Side-chain swaps in a nanobody against a Deinococcus SUF system FeS assembly protein

The target was a SUF system FeS assembly protein from Deinococcus, or possibly one domain of it.

Target sequence: MLPEALARQIITDHSQHPRGRGEIAGVPHATRENPGCGDQVTVWARVEGGRLLEVRFTGRGCAISQASASLMTQALAGKGLEEARALAARYRAMVMGEAPPDPALGDLVALGGVSRLHARRKCALLAWQALEAALAGPHE

Starting nanobody: QVQLQESGGGLVQAGGSLRLSCAVSGITFSKYFLYWYRQAPGKQRELVAIITPQGYTDYADSAKGRFTISRDNTKNTVYLQMDNLKPEDTAVYYCNAIYGPGNYWGQGTQVTVSS

The predicted pose of the binder on its target:
Amino acid sequence: MLPEALARQIITDHSQHPRGRGEIAGVPHATRENPGCGDQVTVWARVEGGRLLEVRFTGRGCAISQASASLMTQALAGKGLEEARALAARYRAMVMGEAPPDPALGDLVALGGVSRLHARRKCALLAWQALEAALAGPHE
Amino acid sequence: QVQLQESGGGLVQAGGSLRLSCAVSGITFSKYFLYWYRQAPGKQRELVAIITPQGYTDYADSAKGRFTISRDNTKNTVYLQMDNLKPEDTAVYYCNAIYGPGNYWGQGTQVTVSS
């Protein structure tokens, strides 16, 4: 669906100029690591009235993990929690090669090629796993 | 009730410029991938330019360096600025908008470039 050169442009821009980088005081957060690649991502989630109002992240890692985190903060901001979970499931299916890229994912379709790079699938999912953990809370 | 209306076509001499517009209604415009295609007489329709929801762009080789796609989400409009036009650019130009199952086309606008 997306030309390879355009997908690479999107990944490069988001990894070098991340959106949503930073912390949010007083909200749930969680860290996930990919020991094989040395990636580490922490995600903060501000939720109000069943709506994911703001997502931010910090960390380090490969271009795919950083671009995925950056794109995630833009794709999920302002969405209701059910809509956010549906989008996350659709994204995971694309990354795992279980479904083709879907235009409903917006610019996240740039990561569609990761499905052919099995070693990079973990990188592409790391921030989303951190978000899921942040939303679950420590003892929920 | 989705409508895509192209405008800005016409007759222009080689070396000139035109700006095409495609006004879109009946959709959540900001979510859509937007495309310009063209079809010359006796030829298959070809992709000219693409712009993503976040504004990333790509072009056919024949358009690179001369054409610029842009979008204005406040006006629900996608543009194609065409500079240094050549007779080979003569075609009907179509806009196309895609999101999920939605795939909508305009009726086209004629661009004619004379020598």

Residues are numbered sequentially along each chain, not by an antibody convention. All structures and outcomes here were computed, and none was measured.

The starting design sat on the target mainly through CDR2. Binder I50, T52 and D58 lay against target L6, while T52 and Q54 hydrogen-bonded to target D107. Binder Y56 reached along the target's first helix, from Q9 to H14. Nearby, F33 of CDR1 and I98 and Y99 of CDR3 covered a patch around target P103. Each variant was built from, and compared with, the best design so far, called the template.

1. Q54R appeared neutral for predicted binding. The glutamine had hydrogen-bonded to target H14 and, through a backbone bond, to D107. Arginine lost both bonds but still leaned on D107, and it reached target Q74, bonding to its backbone. One set of polar contacts apparently substituted for another, and the template stood.

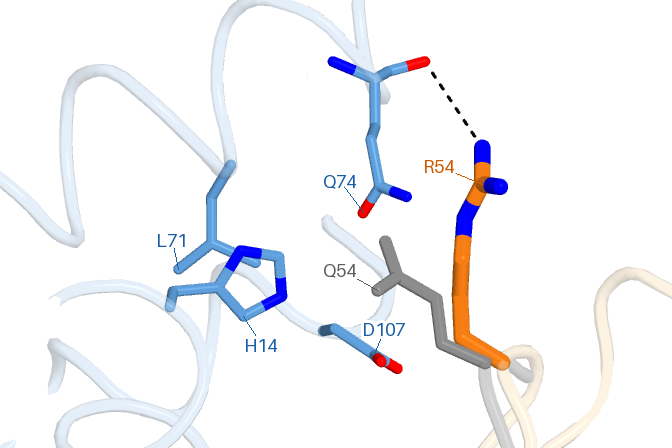
Q54R near target H14, L71, Q74 and D107, with the old side chain gray, the new one orange and target residues blue. Throughout, dashed lines are the polar contacts of just the one model drawn; some don't hold up in repeat predictions, and the text doesn't count them.

2. With Q54L, the binder was predicted to grip far more tightly, and this variant became the template. Leucine kept the backbone bond and packing at target D107 but gave up the bond to H14. Binder T52 also left target L6, and Y56 left D107. These losses do not explain the gain; perhaps a nonpolar side chain was easier to bury here, near target L71.

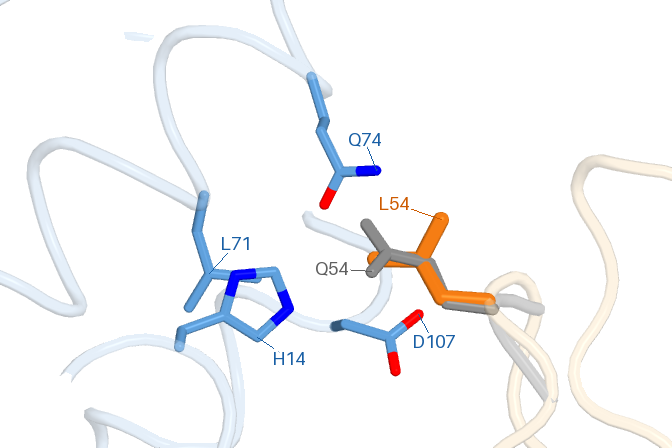
Q54L with target H14, L71, Q74 and D107.

3. The T52S variant lost predicted strength against the template and was set aside. Serine hydrogen-bonded to target D107 just as threonine had, so the contacts offered no explanation. Threonine's extra methyl group may have helped to orient the hydroxyl or fill space.

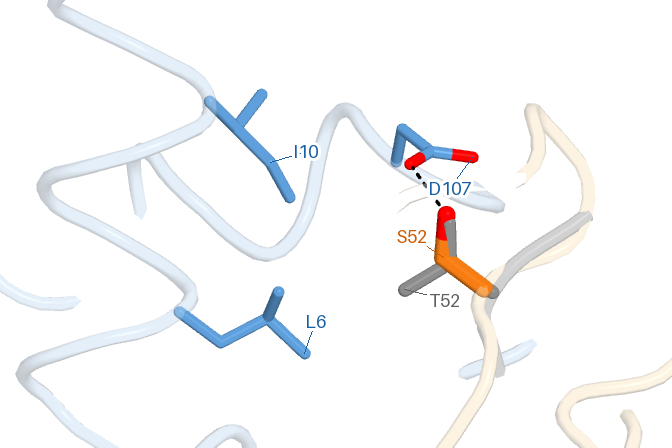
T52S with target L6, I10 and D107.

4. When Y99H was applied, modelled binding persisted about unchanged. Histidine rested on target A104 as tyrosine had, suggesting that a smaller, more polar ring served equally well. The template kept Y99.

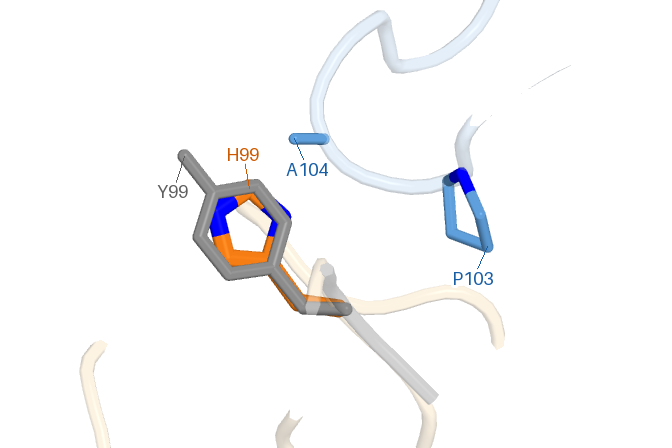
Y99H beside target P103 and A104.

5. I98V gave a binder predicted to be on par with the template, which was retained. Valine, one carbon shorter, still touched target P103, and binder L54 picked up a contact with target Q74. A compact branched side chain seemed sufficient at position 98.

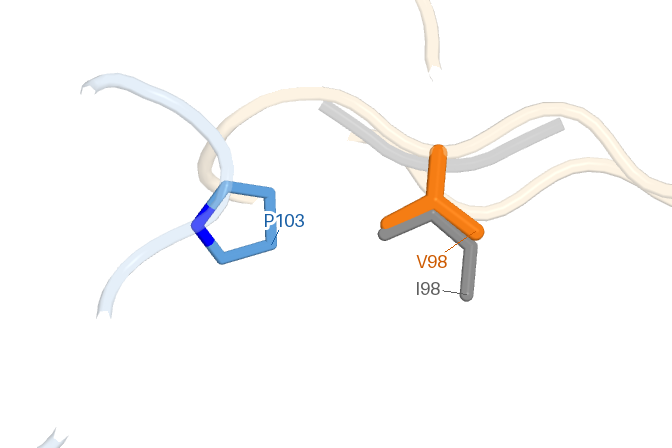
I98V beside target P103.

6. Y56I appeared to compromise predicted binding severely and was dropped. Tyrosine had lain across target Q9, I10, D13 and H14, hydrogen-bonding to the last two. Isoleucine has neither its reach nor its hydroxyl, and the variant could not be placed reliably on the target.

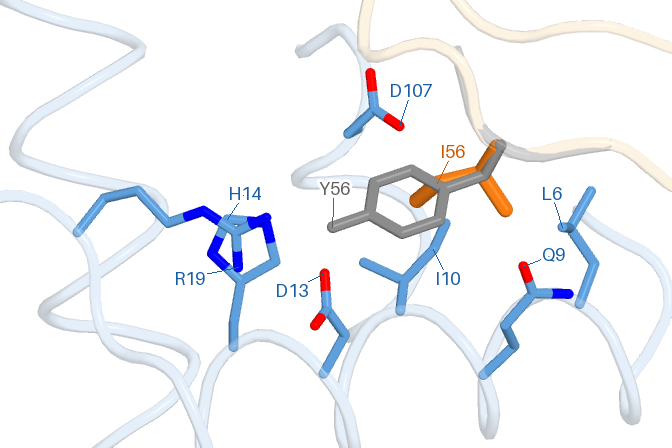
Y56I laid onto the earlier design's pose, with target Q9, I10, D13 and H14 among the residues drawn.

7. Once I98W was made, the binder was expected to hold more loosely, so I98 stayed. Tryptophan met target P103 as isoleucine had, but found no new partner. Since valine had been tolerated, the indole was possibly too bulky, although the contacts did not establish this.

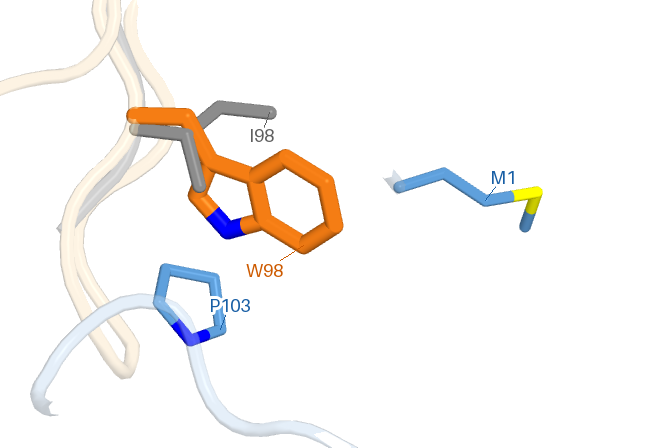
I98W with target M1 and P103.

8. The P53Y variant lost a great deal of predicted strength and was discarded. Proline had only grazed target G106 and D107, and tyrosine grazed D107 alone. Binder L54 gained a contact with target Q74 but lost its backbone bond to D107, while F33 came off target P103. Proline probably mattered by shaping CDR2 for its neighbours.

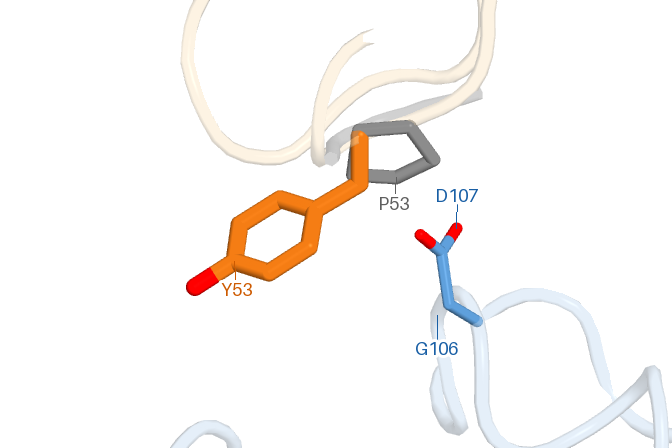
P53Y near target G106 and D107.

9. With Y56E, modelled binding weakened sharply, and the template stood. No trustworthy arrangement of the complex emerged. Glutamate removed the ring that had covered target Q9 and I10, and it would have brought a negative charge close to target D13, a plausible further penalty.

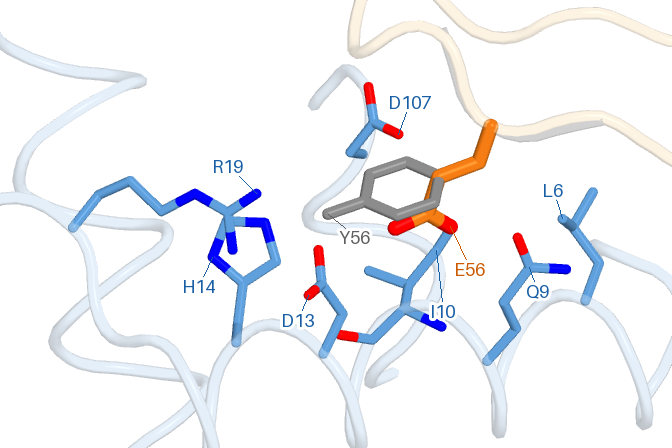
Y56E laid onto the earlier design's pose, near target Q9, I10, D13, H14 and D107.

10. F33N gave a far poorer predicted binder, with no dependable placement, and was not kept. Phenylalanine had nestled against target L2, P103, G106 and V109. That largely nonpolar patch would offer little to a small amide in return for the lost ring.

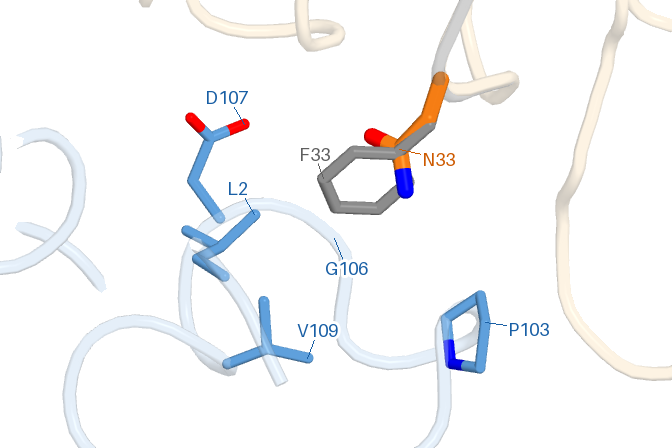
F33N laid onto the earlier design's pose, with target L2, P103, G106, D107 and V109.

11. L54S appeared to undermine predicted binding badly, so L54 remained. Serine hydrogen-bonded to target D107 but lost leucine's packing there. Binder T52 exchanged its own bond to D107 for contact with target L6, and Y56 no longer pressed on H14. A small polar group seemed a poor substitute for nonpolar bulk.

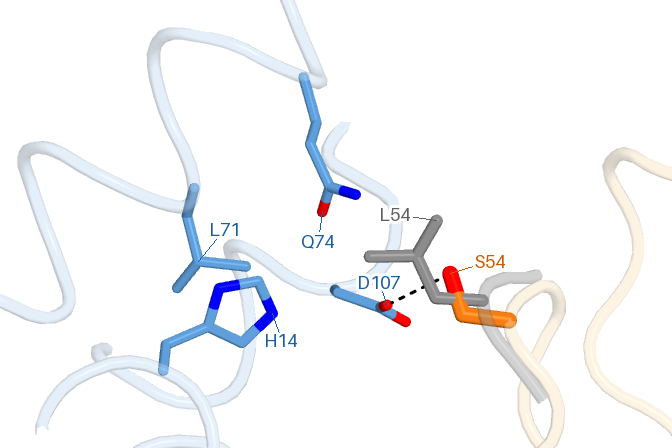
L54S with target H14, L71, Q74 and D107.

12. Once P53R was made, the expected grip was far looser, and the swap was abandoned. Although proline had only brushed target G106 and D107, the arginine variant found no convincing position, despite the acidic D107 nearby. As with tyrosine, lost loop rigidity or added bulk may have been responsible.

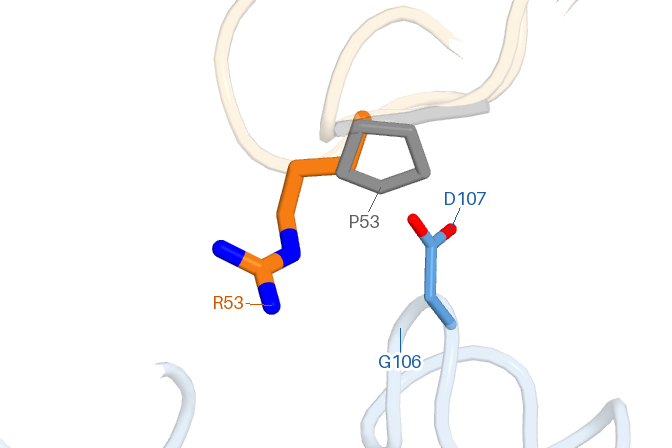
P53R laid onto the earlier design's pose, near target G106 and D107.

13. The D58W variant gained predicted strength and became the template, carrying L54 with it. Aspartate had touched only target L6, whereas tryptophan covered both L6 and P3. Binder I50 now reached P3 as well. A broad ring presumably suited these nonpolar residues better than a carboxylate did.

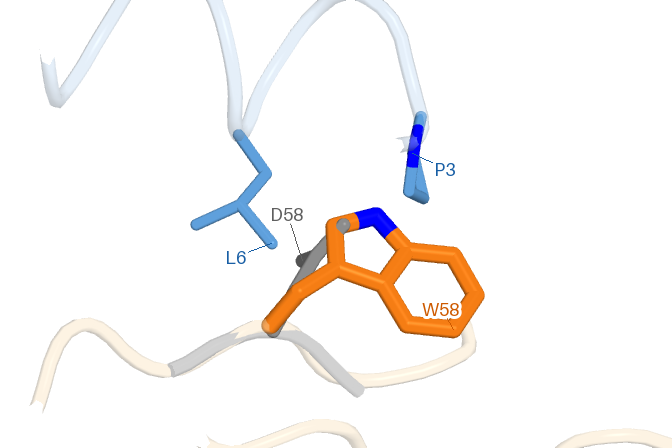
D58W with target P3 and L6.

14. When Y99W was applied, predicted binding held at about the same level, and the template stood. Tyrosine had touched target P103 and A104, while tryptophan touched only A104. Together with the histidine result, this suggested that ring size mattered little here.

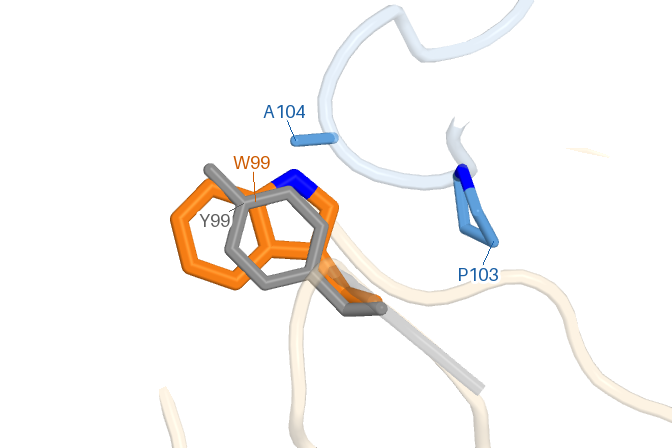
Y99W beside target P103 and A104.

15. Y56N gave a poorer predicted binder than the template and was passed over. Asparagine kept contact with target I10 and bonded to D107, while binder T57 gained a backbone bond to target Q9. These apparently could not replace tyrosine's broad packing and its bonds to D13 and H14. The drop was milder than with isoleucine or glutamate, but those swaps had been made without W58.

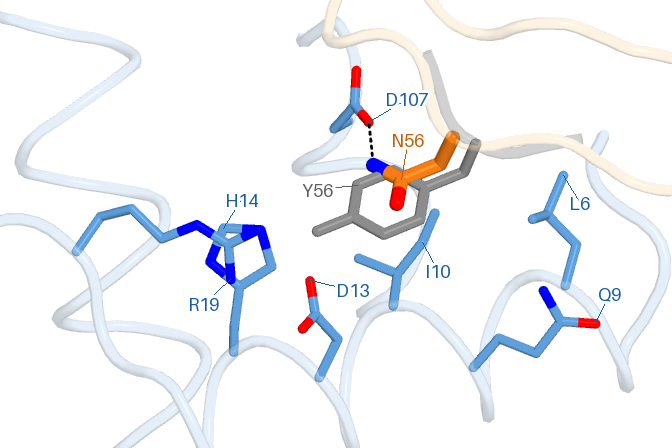
Y56N with target Q9, I10, D13, H14 and D107 among the residues drawn.

16. L54N appeared to reduce predicted binding greatly and was left out. Asparagine both touched and hydrogen-bonded to target D107, but leucine's backbone bond was gone, and binder Y56 lost its packing on H14. Because the two side chains are similar in size, polarity was the likelier cause, consistent with glutamine, arginine and serine.

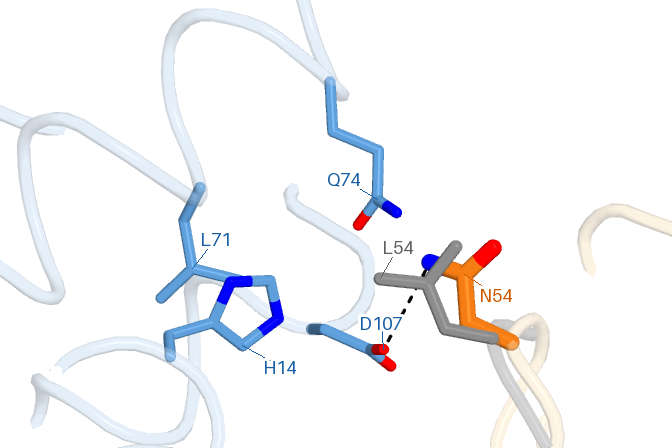
L54N with target H14, L71, Q74 and D107.

The best design overall was Q54L/D58W. It had a confidently modelled interface and was predicted to bind far better than the starting nanobody.

Final sequence: QVQLQESGGGLVQAGGSLRLSCAVSGITFSKYFLYWYRQAPGKQRELVAIITPLGYTWYADSAKGRFTISRDNTKNTVYLQMDNLKPEDTAVYYCNAIYGPGNYWGQGTQVTVSS

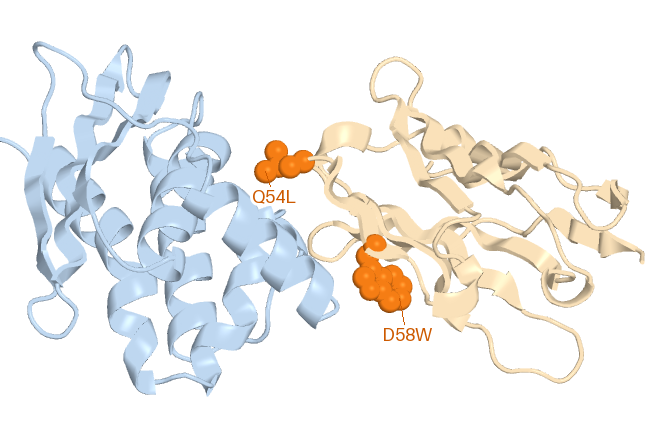
The final complex, with the target pale blue, the binder pale orange and the side chains changed by Q54L/D58W as orange spheres.

Against this target, the predictions favor nonpolar coverage around a few well-placed hydrogen bonds, mostly from CDR2. Binder position 54 prefers leucine beside target D107, and position 58 prefers tryptophan to aspartate over P3 and L6, alongside I50. Position 56 calls for tyrosine, which both covers the first helix and bonds to D13 and H14. Threonine at 52 supplies a bond to D107, proline at 53 probably holds the loop's shape, and phenylalanine at 33 covers the patch around P103 and V109. CDR3 is more permissive, accepting isoleucine or valine at 98 and any of the rings tried at 99. The predictions argue against polar side chains at 54, asparagine at 33, serine at 52, large replacements at 53 or 98, and loss of the tyrosine at 56.